Client: The target is an RNA-binding protein from Flavobacteriales, with this sequence: MAKRQNNSISIKDLMGAFIKENKLEKGFQKIKIEEAWEKLMGPGVQSYTNEVKLQNGTLIVRLNSSVLREELSYGKEKIINMLNHEMGEAVVRKLMLV

The starting design is this 75-residue minibinder: PLPGETGQERRRRLLRKLLPDLRQAMAEVAQFIRNVREGKYGDQSEEEKAMAVAGAEKIYQKAKNMEEDVEEYLA

Backbone model:
Amino acid sequence: MAKRQNNSISIKDLMGAFIKENKLEKGFQKIKIEEAWEKLMGPGVQSYTNEVKLQNGTLIVRLNSSVLREELSYGKEKIINMLNHEMGEAVVRKLMLV
Amino acid sequence: PLPGETGQERRRRLLRKLLPDLRQAMAEVAQFIRNVREGKYGDQSEEEKAMAVAGAEKIYQKAKNMEEDVEEYLA
Repeated sequence: MAKRQNNSISIKDLMGAFIKENKLEKGFQKIKIEEAWEKLMGPGVQSYTNEVKLQNGTLIVRLNSSVLREELSYGKEKIINMLNHEMGEAVVRKLMLV
Repeated sequence: PLPGETGQERRRRLLRKLLPDLRQAMAEVAQFIRNVREGKYGDQSEEEKAMAVAGAEKIYQKAKNMEEDVEEYLA
């Protein structure tokens, strides 16, 4: 093609690299938060934990026990603080037990 | 966690799969930087080239930091 690109540098290529890096970072963050949950809650709670995911500052934890959900609901703020300390940054703002 | 696989085993498996993707992303960013410096995107001012390279270098460094963290986790 003989024509010059509308943007002096290929924005498409740079944007693609940014999107790819962001996707990889989110994947690694999910793995780190899952490990933090297991470490802090211990094997008992972990055995009832079906899913741990972080979505827009909300940590969503699926628990296979309504009794455990209720017990943990009384300590959500403490759990949030412990998780953020373990992660080394304030990535969790809200905890949903589902 | 899935039957037959512990949470630790699943996390290590996923990180092992992530690592080649990180390395490929770094290679692509490095190639983009070389292409800019070689003038492959048409006529650009030195300022335009410098801005593009700076942006790409930030992406590269973030991916490199993540690669190091993943390697430490798997060690």

Consultant: The structures and binding effects here are model predictions, so experiments might show something different.

Client: The first design makes Y41R and I59Q. The binder's loop residue Y41 rests on target I9 and S10 and hydrogen-bonds to D13, while I59, in helix 2, contacts target L14, F18 and E21. Would it bind more weakly than the start, or more strongly?

Consultant: More weakly, the predictions suggest, so the start remains our baseline. No reliable pose emerges. Both mutations put more polar groups against partly hydrophobic surfaces, a plausible cost, though their effects cannot be separated.

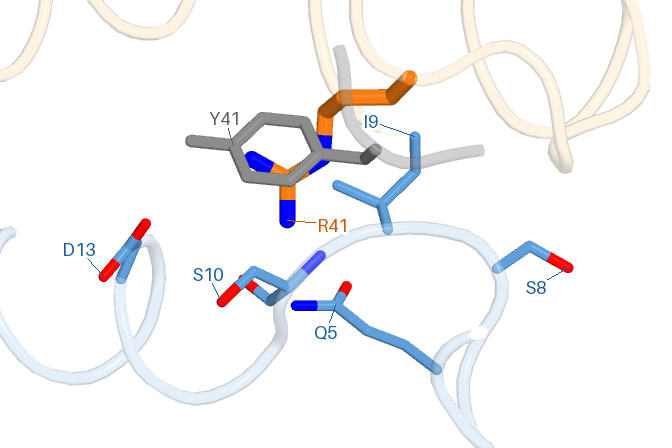
Y41R overlaid on the baseline pose near target Q5, S8, I9, S10 and D13, with the old side chain gray, the new one orange and target residues blue. Only one of the repeated predictions is pictured each time, with dashes for its possible hydrogen bonds; the description keeps to bonds found in a majority of the models.

Client: Take Q44E with K62A. The binder's loop residue Q44 has no steady partner, and K62, in helix 2, forms salt bridges with target E21 and E25. Does this retain, exceed or fall short of baseline binding?

Consultant: It is predicted to fall short, and the baseline stays. Its placement is uncertain, but removing a positive charge and adding a negative one probably suits this glutamate-rich site poorly.

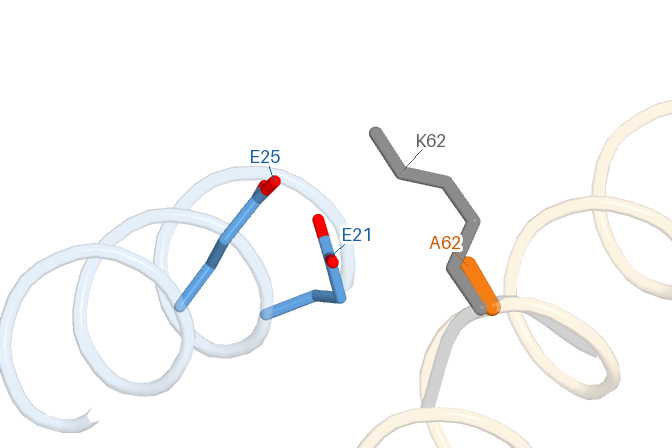
K62A overlaid on the baseline pose, beside target E21 and E25.

Client: In binder helix 1, R10 pairs with target E34, while R11 lies against target I31 and E35 and pairs with E38. Do R10N and R11N improve recognition?

Consultant: No, predicted recognition worsens, so both arginines stay. There is no trustworthy pose to inspect, but asparagine is short and neutral and cannot replace either salt bridge.

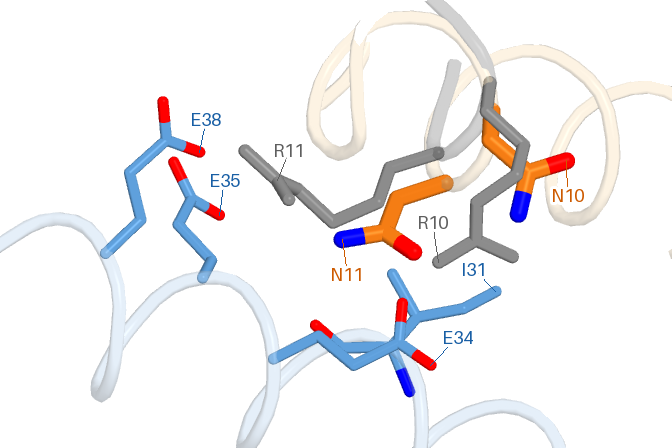
R10N and R11N overlaid on the baseline pose, with target I31, E34, E35 and E38.

Client: The binder's Q8, in helix 1, only grazes target E35 and E38, and A63, in helix 2, just reaches target E21. How do Q8R and A63L alter the interaction?

Consultant: The modelled interaction is greatly enhanced, and this becomes the baseline. R8 forms a salt bridge with target E35, and L63 settles against target E21, although binder K62 loses both its salt bridges. Better charge matching and fuller packing could each contribute.

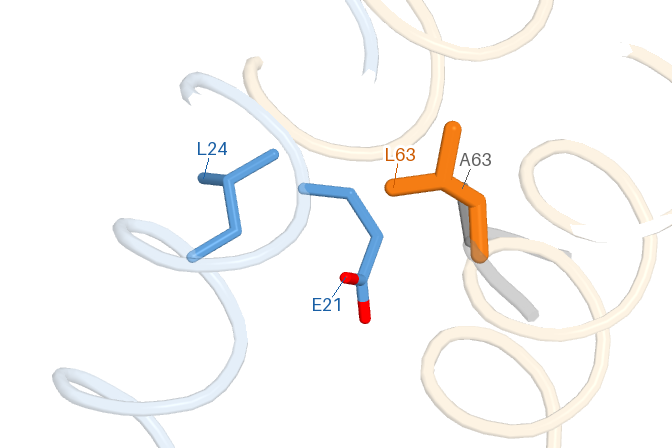
A63L beside target E21 and L24.

Client: In binder helix 2, M66 lies across target L24, E25 and F28, and Y73 leans on target E35. How do M66Y and Y73F change recognition?

Consultant: Predicted recognition worsens sharply, so neither is kept. F73 still touches target E35. Y66 hydrogen-bonds to target E21 and E25 but leaves L24 and F28. Trading hydrophobic packing for polar bonds that compete with water may be the cost, though the missing hydroxyl at binder position 73 could also matter.

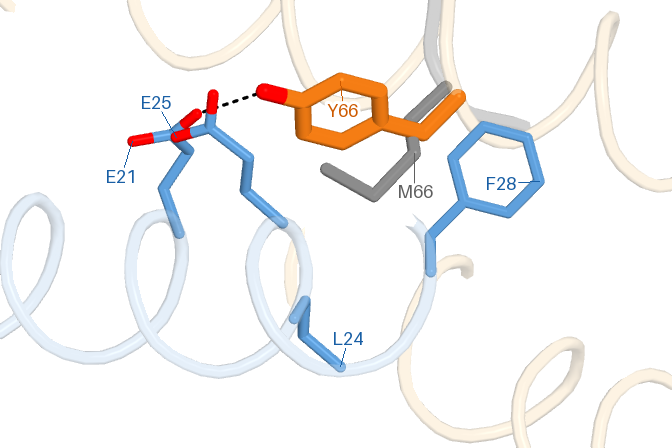
M66Y among target E21, L24, E25 and F28.

Client: Also in binder helix 2, E48 has no consistent contact, and I59 now sits against target A17, F18 and E21. Which way do E48H and I59Y shift affinity?

Consultant: Steeply downward in the predictions, so the baseline holds. H48 hydrogen-bonds to target N7, and binder Y73 to target E35. Y59 contacts target L14 and F18 but gives up A17 and E21. The ring may fit this space less well than isoleucine, and the added hydrogen bonds do not rescue the design.

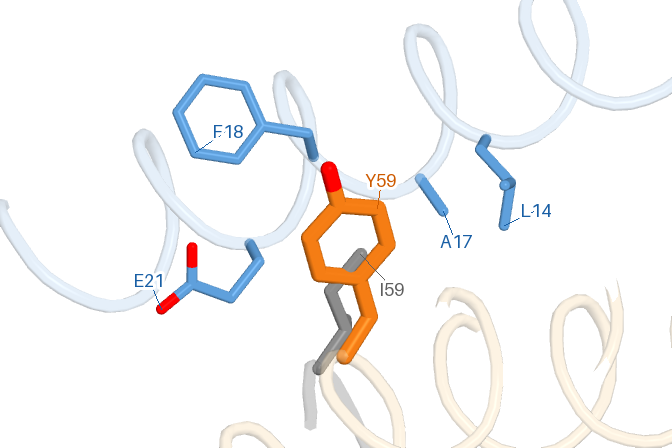
I59Y with target L14, A17, F18 and E21.

Client: Suppose M66Y comes with K62N. Binder K62 now rests on target E21, and M66 on target L24, E25 and F28. Would binding be weaker or stronger?

Consultant: Much weaker by prediction, and both are dropped. No dependable pose is available to explain it. Both designs containing Y66 fare badly, which casts suspicion on tyrosine there, although neither tests it alone.

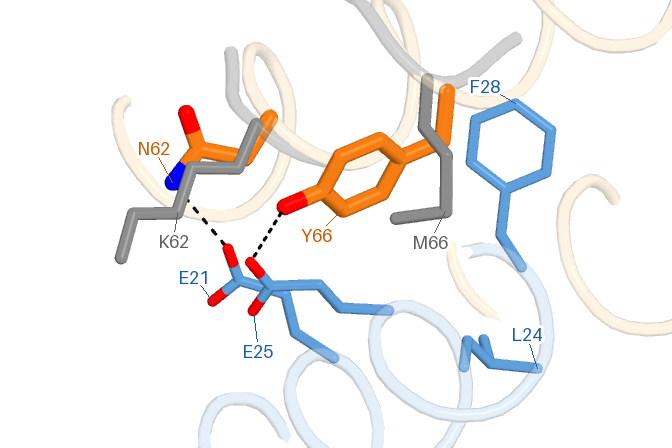
M66Y and K62N overlaid on the baseline pose, with target E21, L24, E25 and F28.

Client: Next come L15Y and G55L. L15, in binder helix 1, contacts target F28 and I31, while G55, in helix 2, scarcely reaches target L14. Does the design match, exceed or fall short of the baseline?

Consultant: Its predicted binding exceeds it, making this the new baseline. Y15 keeps both contacts and hydrogen-bonds to the backbone of target F28, while L55 packs against target L14. Binder G7 gains a backbone hydrogen bond to target E38, and binder R11 shifts from target E34 and E38 toward the like-charged K32. The gain plausibly comes from filling the space beside glycine, the new hydrogen bonds, or both.

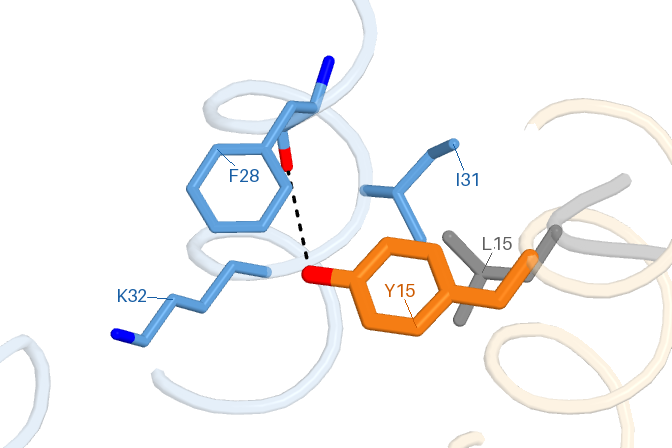
L15Y beside target F28, I31 and K32.

Client: G7, in binder helix 1, has that backbone bond to target E38, and the loop residue D43 brushes target A2, K3, R4 and N7. Do G7R and D43N give better recognition?

Consultant: No, computed recognition is about the same, so the baseline stays. R7 pairs with target E34, hydrogen-bonds to the T49 backbone and touches N50, while N43 meets target Q5. Binder R8 and R11 gain salt bridges to target E38, but R11 loses its bridge to target E35. The contacts do not explain why these additions bring no benefit.

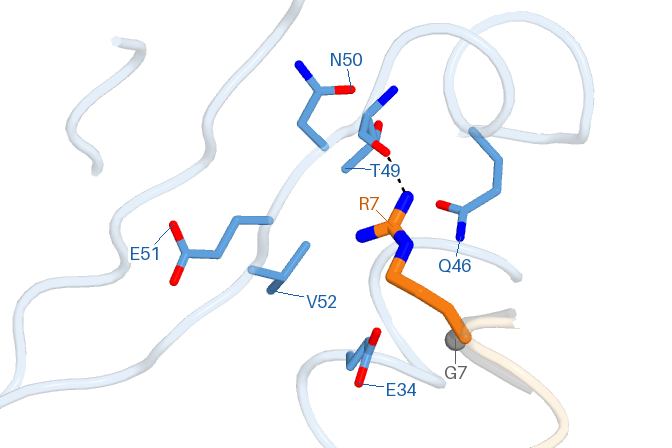
G7R with the old binder overlaid on the new pose, near target E34, T49 and N50.

Client: F32, in binder helix 1, covers target S10, D13 and L14, and binder Y73 hydrogen-bonds to target E35. What do F32Y and Y73R do to the interaction?

Consultant: They leave the predicted interaction essentially unaltered and are not adopted. Y32 keeps the ring's packing and adds hydrogen bonds to target S10. R73 forms a salt bridge with target E35 but approaches the positive K32. Each mutation may be tolerated, or gains and costs may cancel.

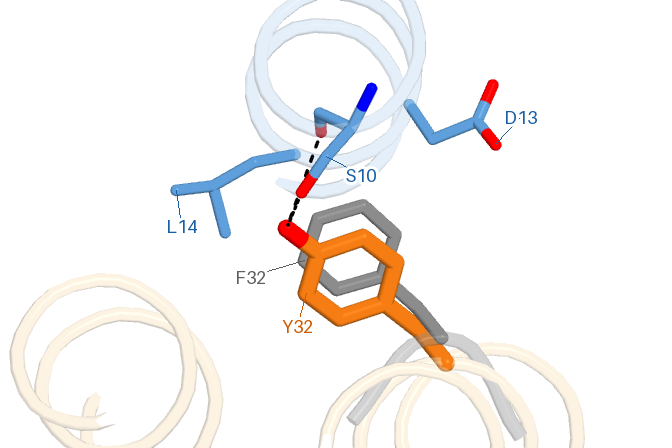
F32Y against target S10, D13 and L14.

Client: L22, in binder helix 1, touches target L24, and binder M66 now lies on target E25 and F28. How do L22G and M66Q affect recognition?

Consultant: Recognition is expected to worsen greatly, so the baseline stands. The pose is unresolved, but glycine removes a hydrophobic side chain and tends to destabilise helices, while glutamine brings a polar amide near target F28. Either could be responsible.

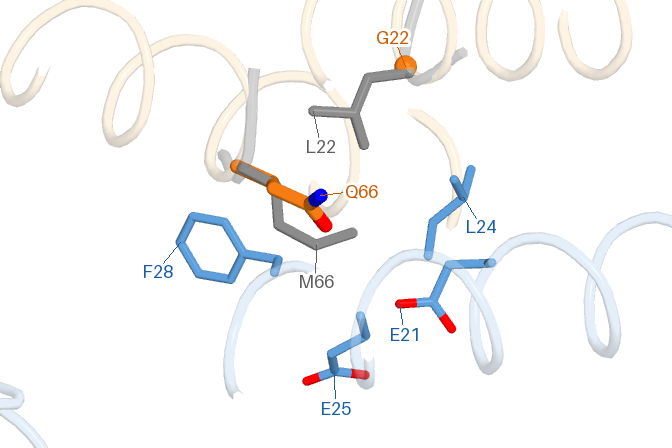
M66Q and L22G overlaid on the baseline pose, with target E21, L24, E25 and F28.

Client: In the baseline's helix 1, R8 now only skims target E35, and V29 hardly reaches target A17. In which direction do R8K and V29L move affinity?

Consultant: Predicted affinity drops, and neither is kept. K8 merely grazes target E38. L29 does contact target A17, but binder F32 and Y41 lose their packing on target S10, and binder Y15 loses its bond to the target F28 backbone. The larger leucine may nudge the binder out of position, though lysine could share the blame.

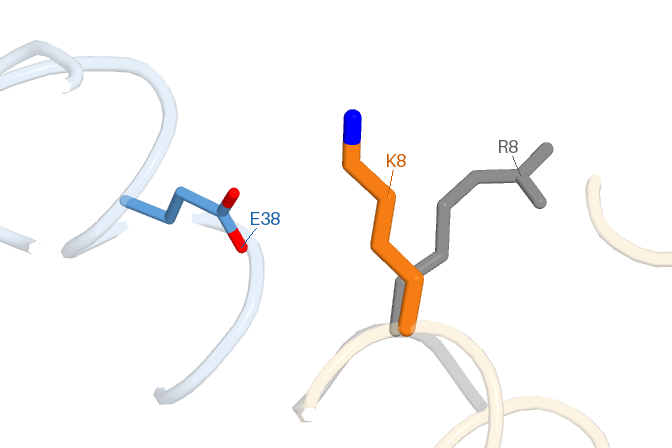
R8K with the old binder overlaid on the new pose, near target E38.

Client: The binder's own L14, in helix 1, touches target I31, and its F32 covers target S10, D13 and L14. Would L14H with F32E bind more weakly or more strongly?

Consultant: More weakly in the predictions, leaving the baseline in place. H14 still meets target I31. E32 keeps only target D13, putting two negative charges together. That repulsion and the lost ring packing are likely reasons, although the histidine is not tested separately.

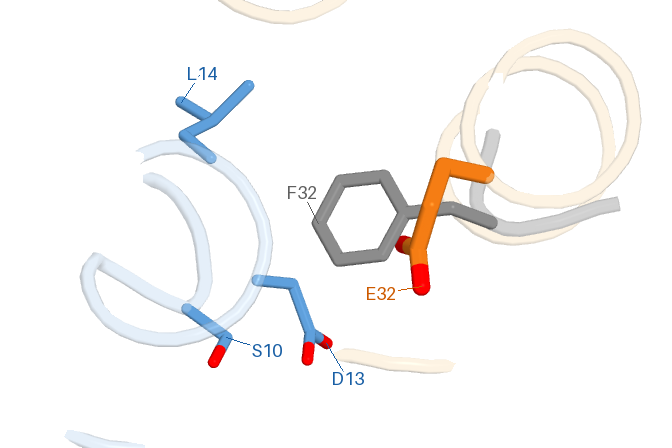
F32E beside target S10, D13 and L14.

Client: In the binder's loop, Y41 spans target I9, S10 and D13, and Q44 now hydrogen-bonds to target S10. With Y41D and Q44L, does binding hold, exceed the baseline or fall short?

Consultant: Computed binding falls short, so the loop stays as it is. D41 touches target S8 and I9, and L44 also turns to target I9. The loop's hydrogen bonds to target S10 and D13 disappear, as does binder K62's salt bridge to target E21. Extra packing around target I9 apparently cannot make up for such losses.

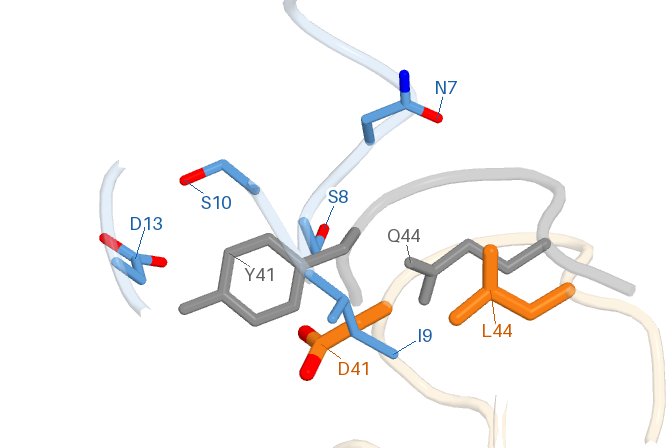
Y41D and Q44L with target N7, S8, I9, S10 and D13.

Client: Binder R11 lies along target I31, K32 and E35, with a salt bridge to E35, and Q44 has its bond to target S10. Do R11Q and Q44I improve recognition?

Consultant: No, modelled recognition is far worse, and the baseline is unchanged. Q11 touches target I31 and E35 without the salt bridge, and I44 only brushes target N7. Binder G7, Y15 and Y73 also lose hydrogen bonds. As with R11N, losing positive charge may hurt, but so may losing the loop's polar contact.

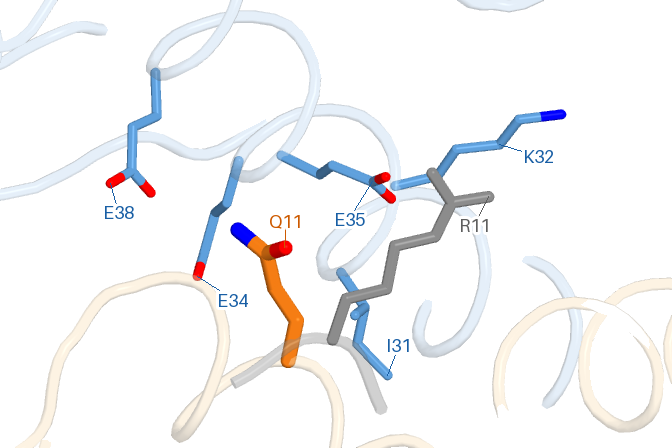
R11Q among target I31, K32, E34, E35 and E38.

Client: Binder M66 rests on target E25 and F28, and Y73 bonds to target E35. How do M66I and Y73K alter the interaction?

Consultant: The predicted interaction is about the same, so the baseline is retained. I66 keeps methionine's contacts, while K73 touches target F28 and pairs with E35. Unlike tyrosine or glutamine, isoleucine is wholly nonpolar, which may be why it seems tolerated here.

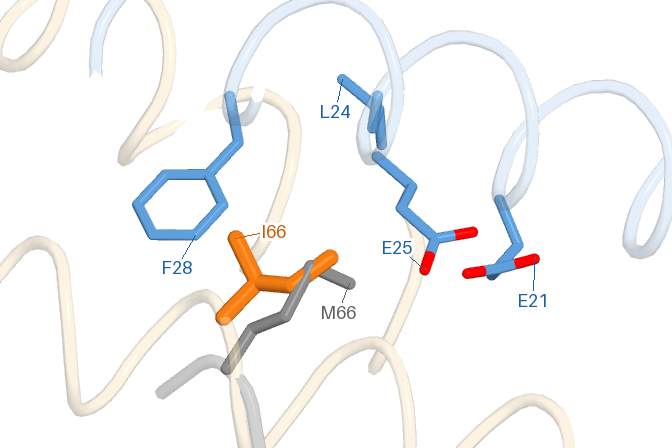
M66I with target E21, L24, E25 and F28.

Client: Which design comes out best overall?

Consultant: The one carrying Q8R, L15Y, G55L and A63L, which has a confidently modelled interface and is predicted to bind far better than the start. Its sequence is: PLPGETGRERRRRLYRKLLPDLRQAMAEVAQFIRNVREGKYGDQSEEEKAMAVALAEKIYQKLKNMEEDVEEYLA

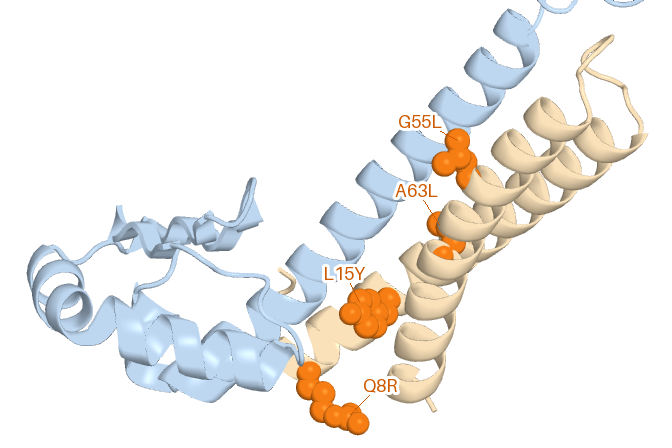
The whole final complex, with the target pale blue, the binder pale orange and the side chains that differ from the start as orange spheres.

Client: What does this target want from a binder?

Consultant: The mutations come in pairs, so single-position preferences are inferences. The predictions favor positive charge facing the target's glutamates: binder R10 and R11, with R8 nearby, at target E34 and E35, and binder K62 at target E21 and E25. Binder position 73 appears to accept tyrosine, arginine or lysine, each able to bond with target E35.

They also favor a largely aliphatic face, with binder L22, L55, I59, L63 and methionine or isoleucine at 66 covering the target from L14 to F28. Rings suit particular places: binder Y15 against target F28 and I31, phenylalanine or tyrosine at 32 against target L14, and Y41 against target I9 and D13, with Q44 bonding to target S10 beside it.

The predictions argue against neutralising binder R10, R11 or K62, putting tyrosine or glutamine at 59 or 66, placing acids at 32 or 41, or cutting 22 back to glycine. Extra hydrogen bonds appear to be a poor trade when they displace existing packing.